# Design review: a minibinder for an Enterococcus DUF465 protein

The target was a DUF465 domain-containing protein from Enterococcus.

Target sequence: MNKECLSKQELMKQLGQFTPAEKKEIREYLQRKNPLLFRKFERMKHDLYRLESRRVQCEIENNEKELGLLNDKILLKKEDFLELLLAIRKKRG

Starting binder: SEAKRIVERMIELMDRNTKKAAKEFKKLVPKLKKLVGPKKAAKIVKRLKEIIQELFGDDTSLFQ

Structure prediction before any mutation:
């Protein structure tokens, strides 16, 4: 199974299909039903915030080398986040 | 650096997504403009809104 083979275009398309309301419902569902997975969800959110903040800093500092590495890390983390959202959507029906 | 701290604070405020947080966010925008210039500050703010909406689907209308 080639879960890691999503193109950047497909990744962004699928992430965009989750509405703000659905993401809130997924968060609330996890908080009630699966506290361990809820902690993973919140950690992924905070990791993405940290990576995106550092990416903005690299842009301010003109650090193109680190910017390239951050872009790759952010894409991988976004892919992990999408997989979690899809798995929860399937469970909820 | 000061610009980094302001950006990190802006992200925290947008994650809270309250009217009180939006007021504090608005006070930080002029500080960021002074540090990086108005064009770059606008680009940064736009990117922060896109990150929140894209990843968590949160409504960013309070942070207009």
């Amino acid at each position: 199974m080639n879960k890691e083979c999503l193109s950047k275009q497909e990744l962004m398309k699928q992430l965009g299909q989750f509405t703000p309301a659905e993401k809130k419902e997924i968060r609330e569902y996890l908080q009630r039903k699966n506290p361990l997975l809820f902690r993973k969800f919140e950690r992924m959110k905070h990791d993405l915030y940290r990576l995106e903040s550092r990416r903005v800093q690299c842009e301010i500092e003109n650090n193109e080398k680190e910017l390239g590495l951050l872009n790759d890390k952010i894409l991988l983390k976004k892919e992990d986040f999408l997989e979690l959202l899809l798995a929860i959507r399937k469970k909820r029906g | 650096s000061e610009a980094k701290r302001i950006v990190e604070r802006m992200i925290e405020l947008m994650d809270r997504n309250t009217k009180k947080a939006a007021k504090e966010f608005k006070k930080l925008v002029p500080k960021l403009k002074k540090l990086v210039g108005p064009k770059k500050a606008a680009k940064i703010v736009k990117r922060l809104k896109e990150i929140i909406q894209e990843l968590f689907g949160d409504d960013t209308s309070l942070f207009q």

All structures here were computed, so every effect on binding is a prediction and not a measurement.

## The end of helix 3

Trial 1, Phe56→His in the binder's third helix, was predicted to be harmless but no help. The starting binder had no reliable placement on the target, and a smaller, more polar ring did not give it one. The start remained the template, the best design so far on which each swap was made.

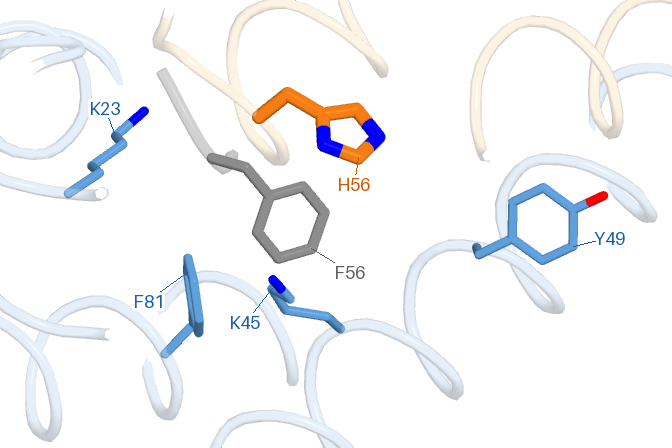
Phe56→His, with the old side chain in gray, the new one in orange, and target Lys23, Lys45, Tyr49 and Phe81 in blue. Dashes in these pictures mark polar contacts in a single prediction; the text follows the consensus of the predictions, so the two can differ.

Trial 2 tried Phe56→Tyr, which was neutral in the prediction. Tyrosine kept the aromatic ring and added a hydroxyl able to form hydrogen bonds, but the binder's position stayed uncertain.

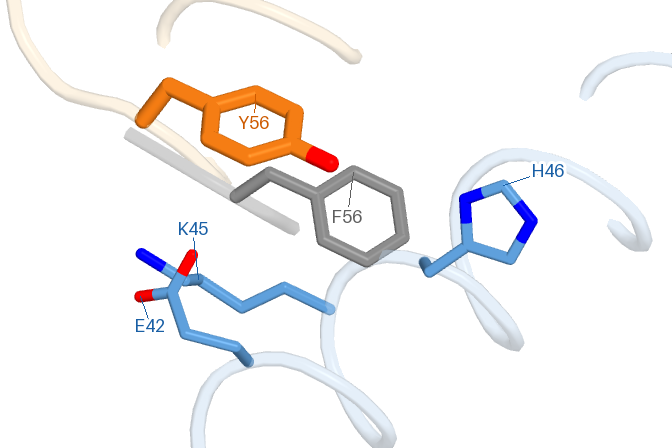
Phe56→Tyr near target Glu42, Lys45 and His46, with the old binder overlaid on the new pose.

In trial 3, Phe56→Met was predicted to be harmless. The flexible, nonpolar methionine lay against target Lys45 and Tyr49, where no dependable contact could be assigned to phenylalanine. These contacts brought no overall advantage, and the swap was not kept.

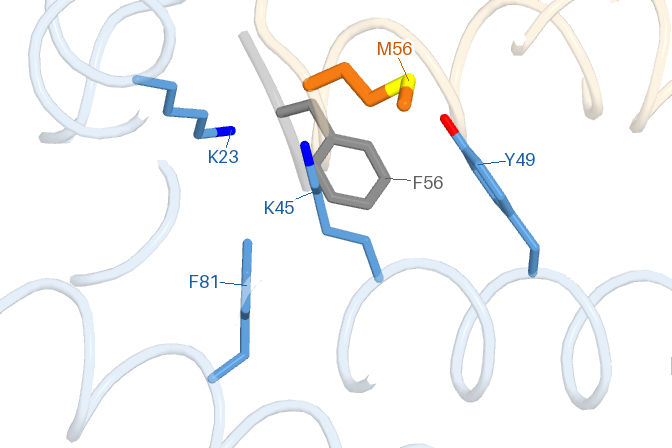
Phe56→Met with target Lys23, Lys45, Tyr49 and Phe81.

Glu54→Lys, in trial 4, made no predicted difference. It reversed a charge near the end of helix 3, but neither version docked convincingly, so the trial said little about which charge suited the site.

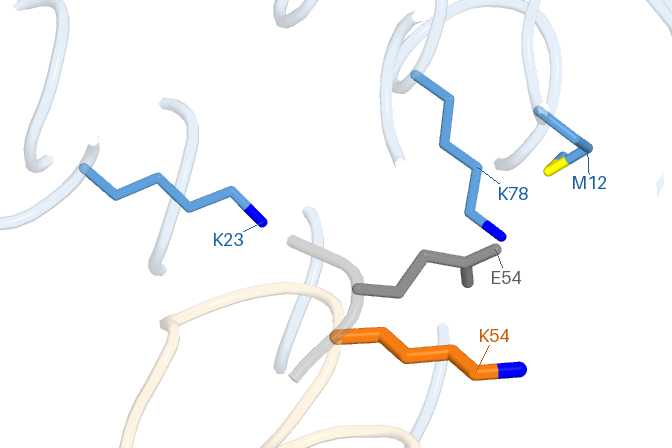
Glu54→Lys beside target Met12, Lys23 and Lys78.

## The middle of helix 1

Trial 5 made the swap Glu8→Thr, with a neutral predicted outcome. A long acidic side chain on the binder's first helix became a short, uncharged one with a hydroxyl. The pose was unresolved before and after, and the template kept Glu8.

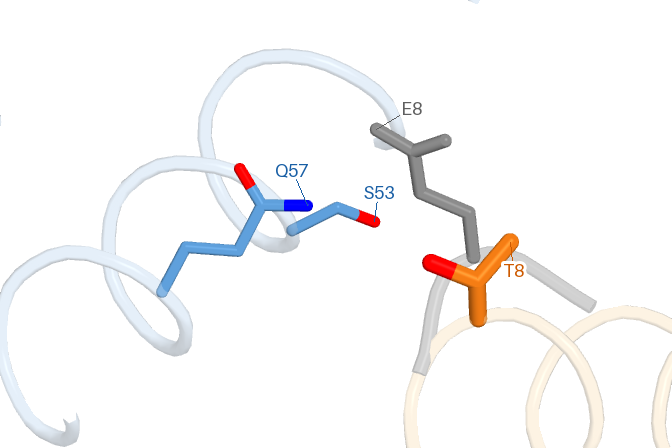
Glu8→Thr with target Ser53 and Gln57.

Val7→Glu was predicted to be harmless in trial 6. Replacing a small hydrophobic residue with an acid can be costly in a buried site, but this binder had no settled interface to lose, and it gained none.

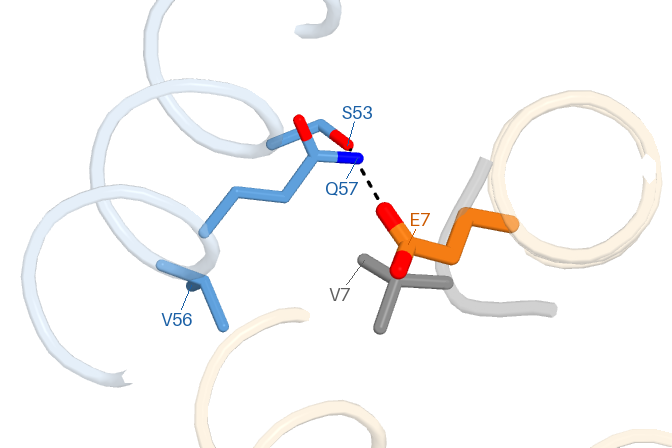
Val7→Glu near target Ser53, Val56 and Gln57.

## Both helices and the loop after helix 3

Trial 7, Phe56→Leu, left predicted binding about where it was. Leucine preserved the hydrophobic character of the position without the ring, and the binder still lacked a trustworthy placement.

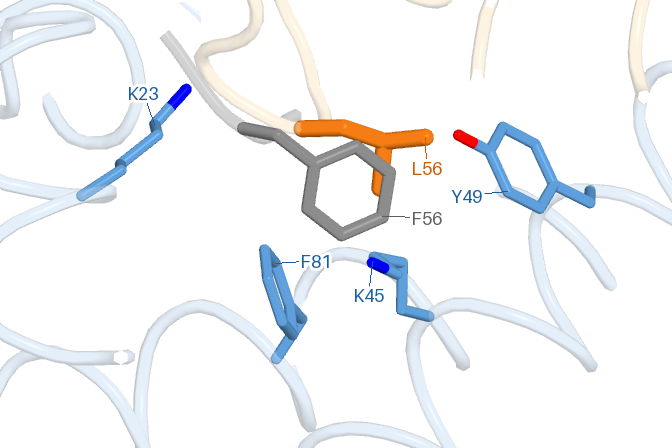
Phe56→Leu among target Lys23, Lys45, Tyr49 and Phe81.

In trial 8, Lys40→Gln was computed to be harmless. The swap removed a positive charge near the beginning of helix 3. Lysine's contacts had been undefined, and glutamine found no consistent partner on the target.

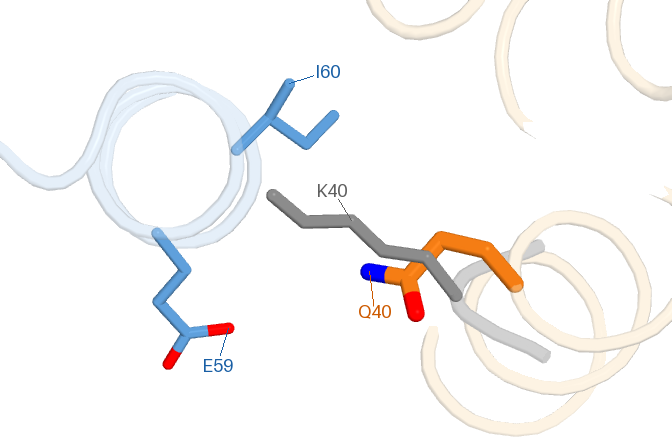
Lys40→Gln with target Glu59 and Ile60.

Trial 9 introduced Glu8→Asp, predicted to be neutral. Where the template had no clear pose, the shorter acid formed hydrogen bonds to target Ser53 and Gln57. Plausible polar contacts were not enough to improve the design, and aspartate was not carried forward.

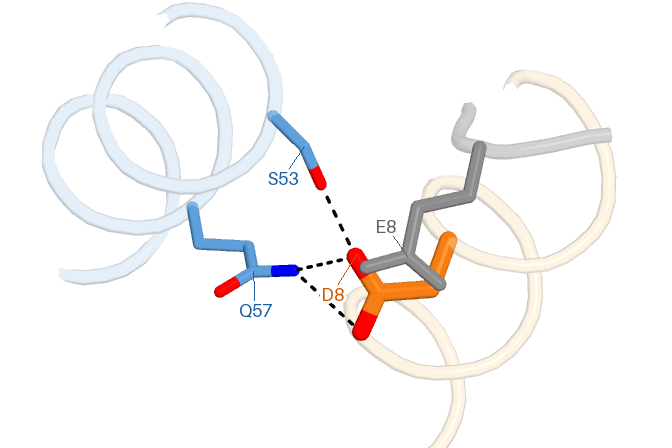
Glu8→Asp next to target Ser53 and Gln57.

For trial 10, Asp58→Leu, the prediction was again no change. An acid in the loop after helix 3 became hydrophobic, but the leucine made no lasting contact with the target, which probably left it little to contribute.

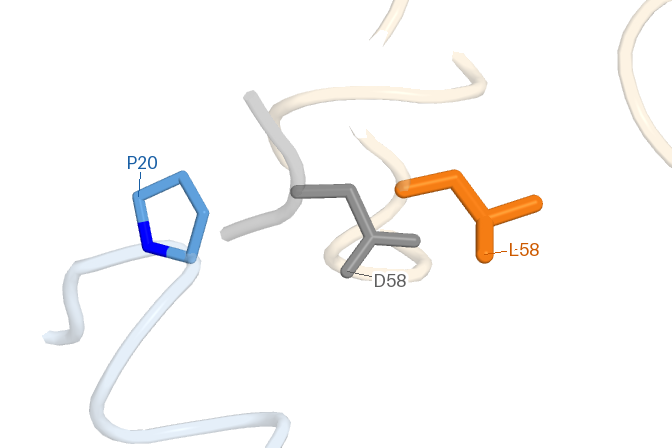
Asp58→Leu with target Pro20.

Phe56→Ile, in trial 11, was predicted to be harmless. The branched isoleucine did not engage the target consistently, so it offered nothing over phenylalanine in the poorly placed template.

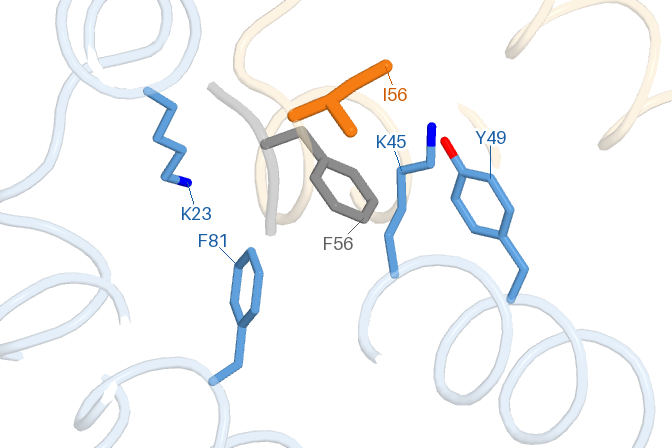
Phe56→Ile near target Lys23, Lys45, Tyr49 and Phe81.

Trial 12 tested Gly57→Leu, which was modelled as neither helpful nor harmful. Replacing glycine added bulk and would be expected to restrict the loop's backbone, but the docking remained ambiguous.

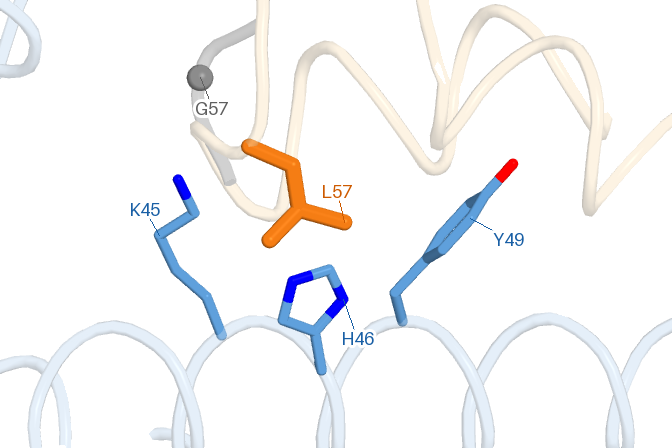
Gly57→Leu near target Lys45, His46 and Tyr49, with the old binder overlaid on the new pose.

In trial 13, Leu55→Ser was predicted to be harmless. Helix 3 lost a sizeable hydrophobic side chain, but with neither version reliably placed, this did not show that leucine was dispensable in a bound complex. The template was still the starting sequence.

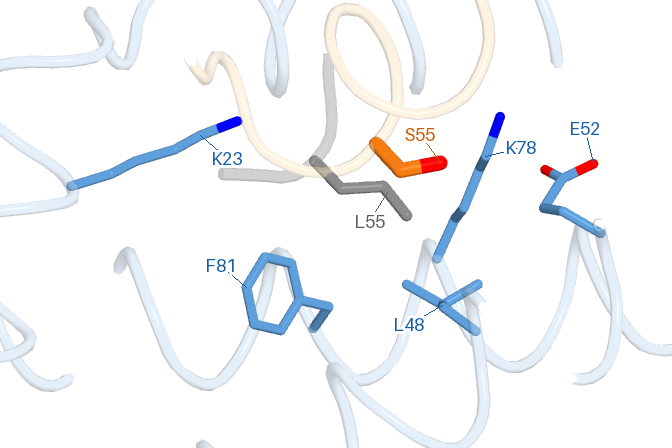
Leu55→Ser with target Lys23, Leu48, Glu52, Lys78 and Phe81.

## The first turns of helix 1

Trial 14, Lys4→Glu, was predicted to be helpful. The previously unplaced binder now sat with Glu4 forming a salt bridge to target Arg54 and resting against target Gln57. Lysine would have brought a positive charge toward that arginine, so the swap probably turned a repulsion into an attraction that helped locate the helix. This variant became the template.

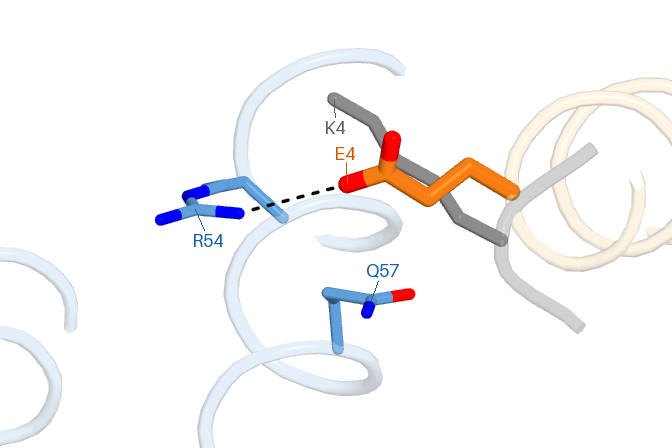
Lys4→Glu beside target Arg54 and Gln57.

Trial 15 applied Glu8→Thr to the new template and was predicted to be very helpful. Glu8 had only grazed target Ser53. Threonine nestled against target Tyr49 and Arg50 and hydrogen-bonded to Ser53, with a backbone hydrogen bond to that residue as well. Elsewhere, binder Arg47 gained contact with target Val56, while binder Glu4 lost its contact with target Gln57.

A compact residue bearing both a methyl and a hydroxyl seemed to suit this close approach between helices. The same swap had done nothing in trial 5, when position 4 was lysine, so its benefit depended on Glu4, perhaps because the helix needed both residues to seat well. Thr8 joined the template.

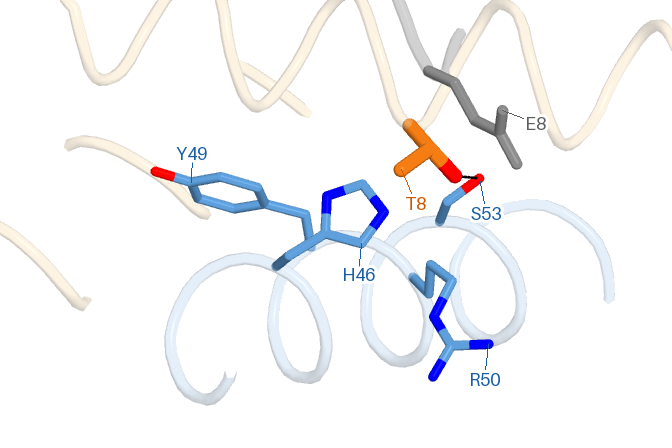
Glu8→Thr with target His46, Tyr49, Arg50 and Ser53.

## Helices 1 and 3 along the target's long helix

Trial 16 combined Glu12→Trp/Arg47→Asn, and the pair was predicted to be harmful. On helix 1, Glu12 had only brushed target His46 and Tyr49, whereas tryptophan lay against both. On helix 3, Arg47 had touched target Val56 and formed a salt bridge with target Glu59, despite the nearby positive charge of target Arg55. Asparagine kept no regular contact.

Other contacts shifted too. Binder Ser1 gained a hydrogen bond to target Gln57, and binder Glu4 and Val7 picked up target Gln57 and Val56, respectively. Binder Thr8 lost target Arg50, binder Lys40 lost target Ile60, and the backbone hydrogen bond between binder Phe56 and target Lys23 disappeared. Losing the salt bridge may have outweighed the added packing, but neither swap was tried alone, so the blame could not be assigned. Both were dropped.

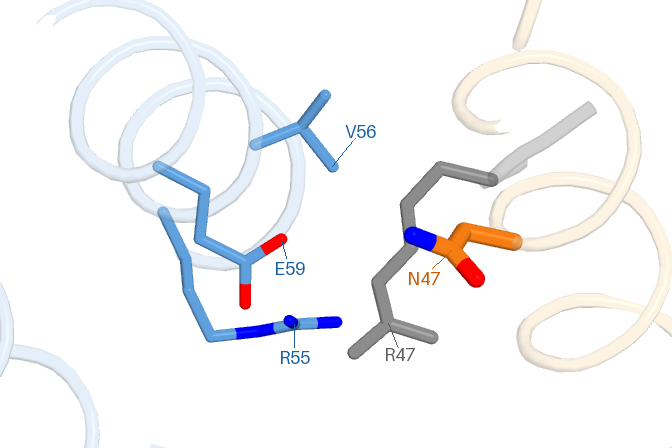
Arg47→Asn near target Arg55, Val56 and Glu59.

Ile51→His, in trial 17, was predicted to be severely harmful. Isoleucine on helix 3 had rested against target Glu52, and with histidine the whole binder lost its dependable pose. A glutamate has a nonpolar stem as well as a charged tip, and the isoleucine may have fitted against that stem in a way a flat, polar ring could not. The template kept Ile51.

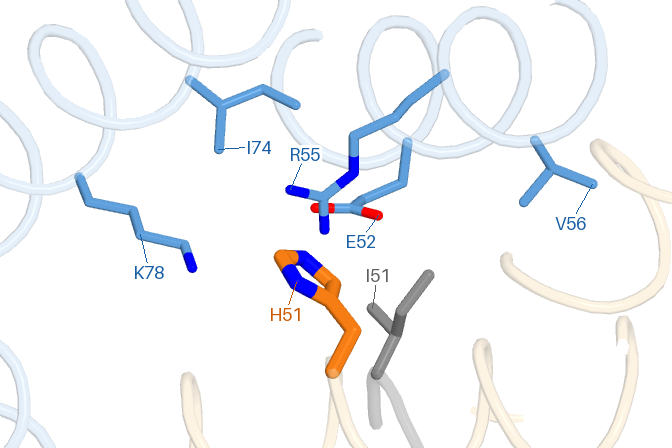
Ile51→His with target Glu52, Arg55, Val56, Ile74 and Lys78.

In trial 18, Val7→Met was computed to be strongly helpful. Valine on helix 1 had reached only target Ser53, while methionine extended across Ser53, Val56 and Gln57. The longer, flexible side chain probably filled space that valine had left open. Binder Glu4 regained its contact with target Gln57. Binder Phe56 lost its backbone hydrogen bond to target Lys23, which suggested that this bond was not essential. Met7 was carried forward.

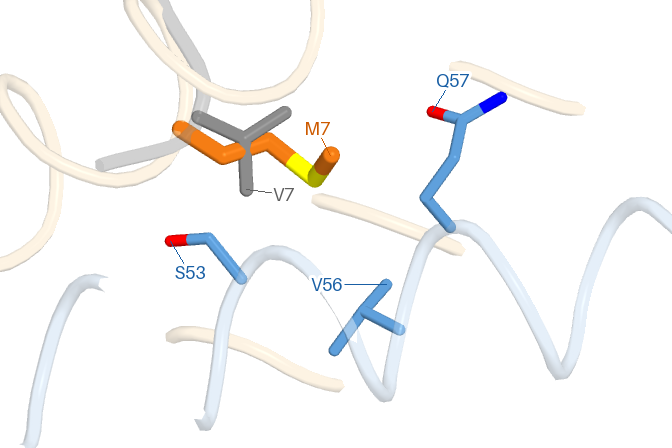
Val7→Met beside target Ser53, Val56 and Gln57.

## Around target Tyr49 and Phe81

Trial 19 paired Ile11→Leu/Phe56→Met, which together were predicted to be helpful. On helix 1, Leu11 leaned on target Tyr49 just as isoleucine had. On helix 3, Met56 touched target Lys23 and Phe81, as had phenylalanine, and elsewhere binder Arg47 lost contact with target Val56. The contacts therefore did not explain the gain. A better fit against the same partners was possible, but neither swap could take the credit alone, since Phe56→Met had been tried singly only in the starting binder, where it was neutral. Both swaps were kept.

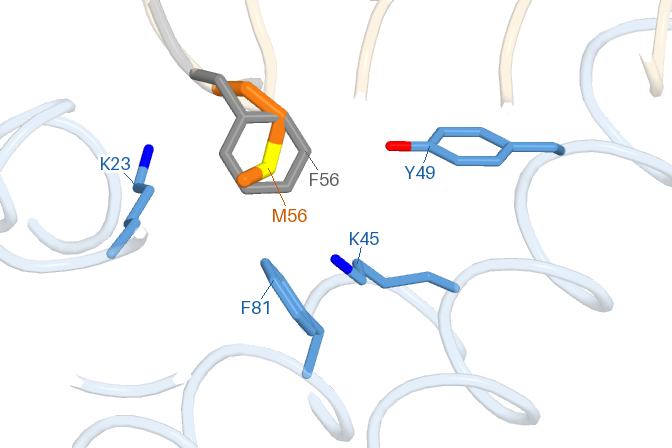
Phe56→Met with target Lys23, Lys45, Tyr49 and Phe81.

## The whole interface

The best design came from trial 19 and carried Lys4→Glu/Val7→Met/Glu8→Thr/Ile11→Leu/Phe56→Met. It was predicted to be far better than the start, and its interface was modelled with confidence.

Final binder: SEAERIMTRMLELMDRNTKKAAKEFKKLVPKLKKLVGPKKAAKIVKRLKEIIQELMGDDTSLFQ

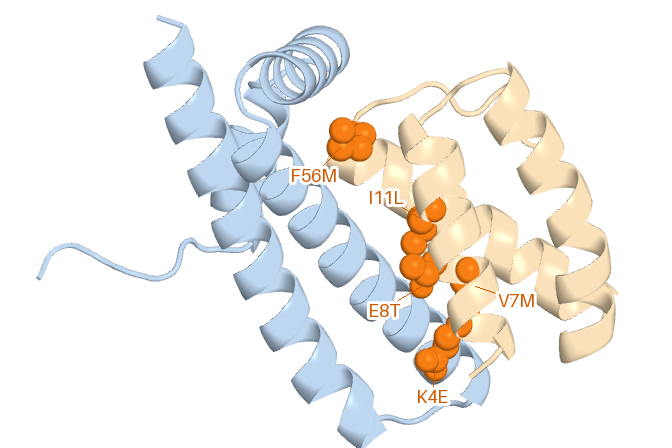
The final complex, with the target in pale blue, the binder in pale orange, and the side chains that differ from the start as orange spheres.

The predictions favored a binder that laid helices 1 and 3 along the target's helical surface from Lys45 to Ile60. The clearest preferences were on helix 1: an acid at position 4 facing target Arg54, a long nonpolar side chain at position 7 spanning target Ser53, Val56 and Gln57, and a small hydroxyl-bearing residue at position 8 against target Ser53. In the final model, binder Leu11 covered target Tyr49, binder Glu12 hydrogen-bonded to target His46, and binder Asp15 formed a salt bridge with target Lys45 and a hydrogen bond with Tyr49.

On helix 3, the predictions favored hydrophobic side chains flanked by complementary charges. Binder Ile44 met target Val56 and Ile60, and binder Ile51 met target Glu52. Binder Ile52, Leu55 and Met56 together covered the patch formed by target Lys23, Leu48, Tyr49 and Phe81. Binder Arg47 and Glu54 made salt bridges with target Glu59 and Lys78, respectively. Of these positions, only 51 was varied alone in a well-placed binder, so the others rested mainly on modelled contacts.

The predictions argued against lysine at binder position 4, glutamate at position 8 once Glu4 was present, histidine at position 51, and the combination of Trp12 with Asn47. Swaps that looked harmless in an unplaced binder were weak evidence of tolerance. What the predictions favored was a charge match opposite target Arg54, combined with closely fitting side chains around target Tyr49, Ser53 and Val56.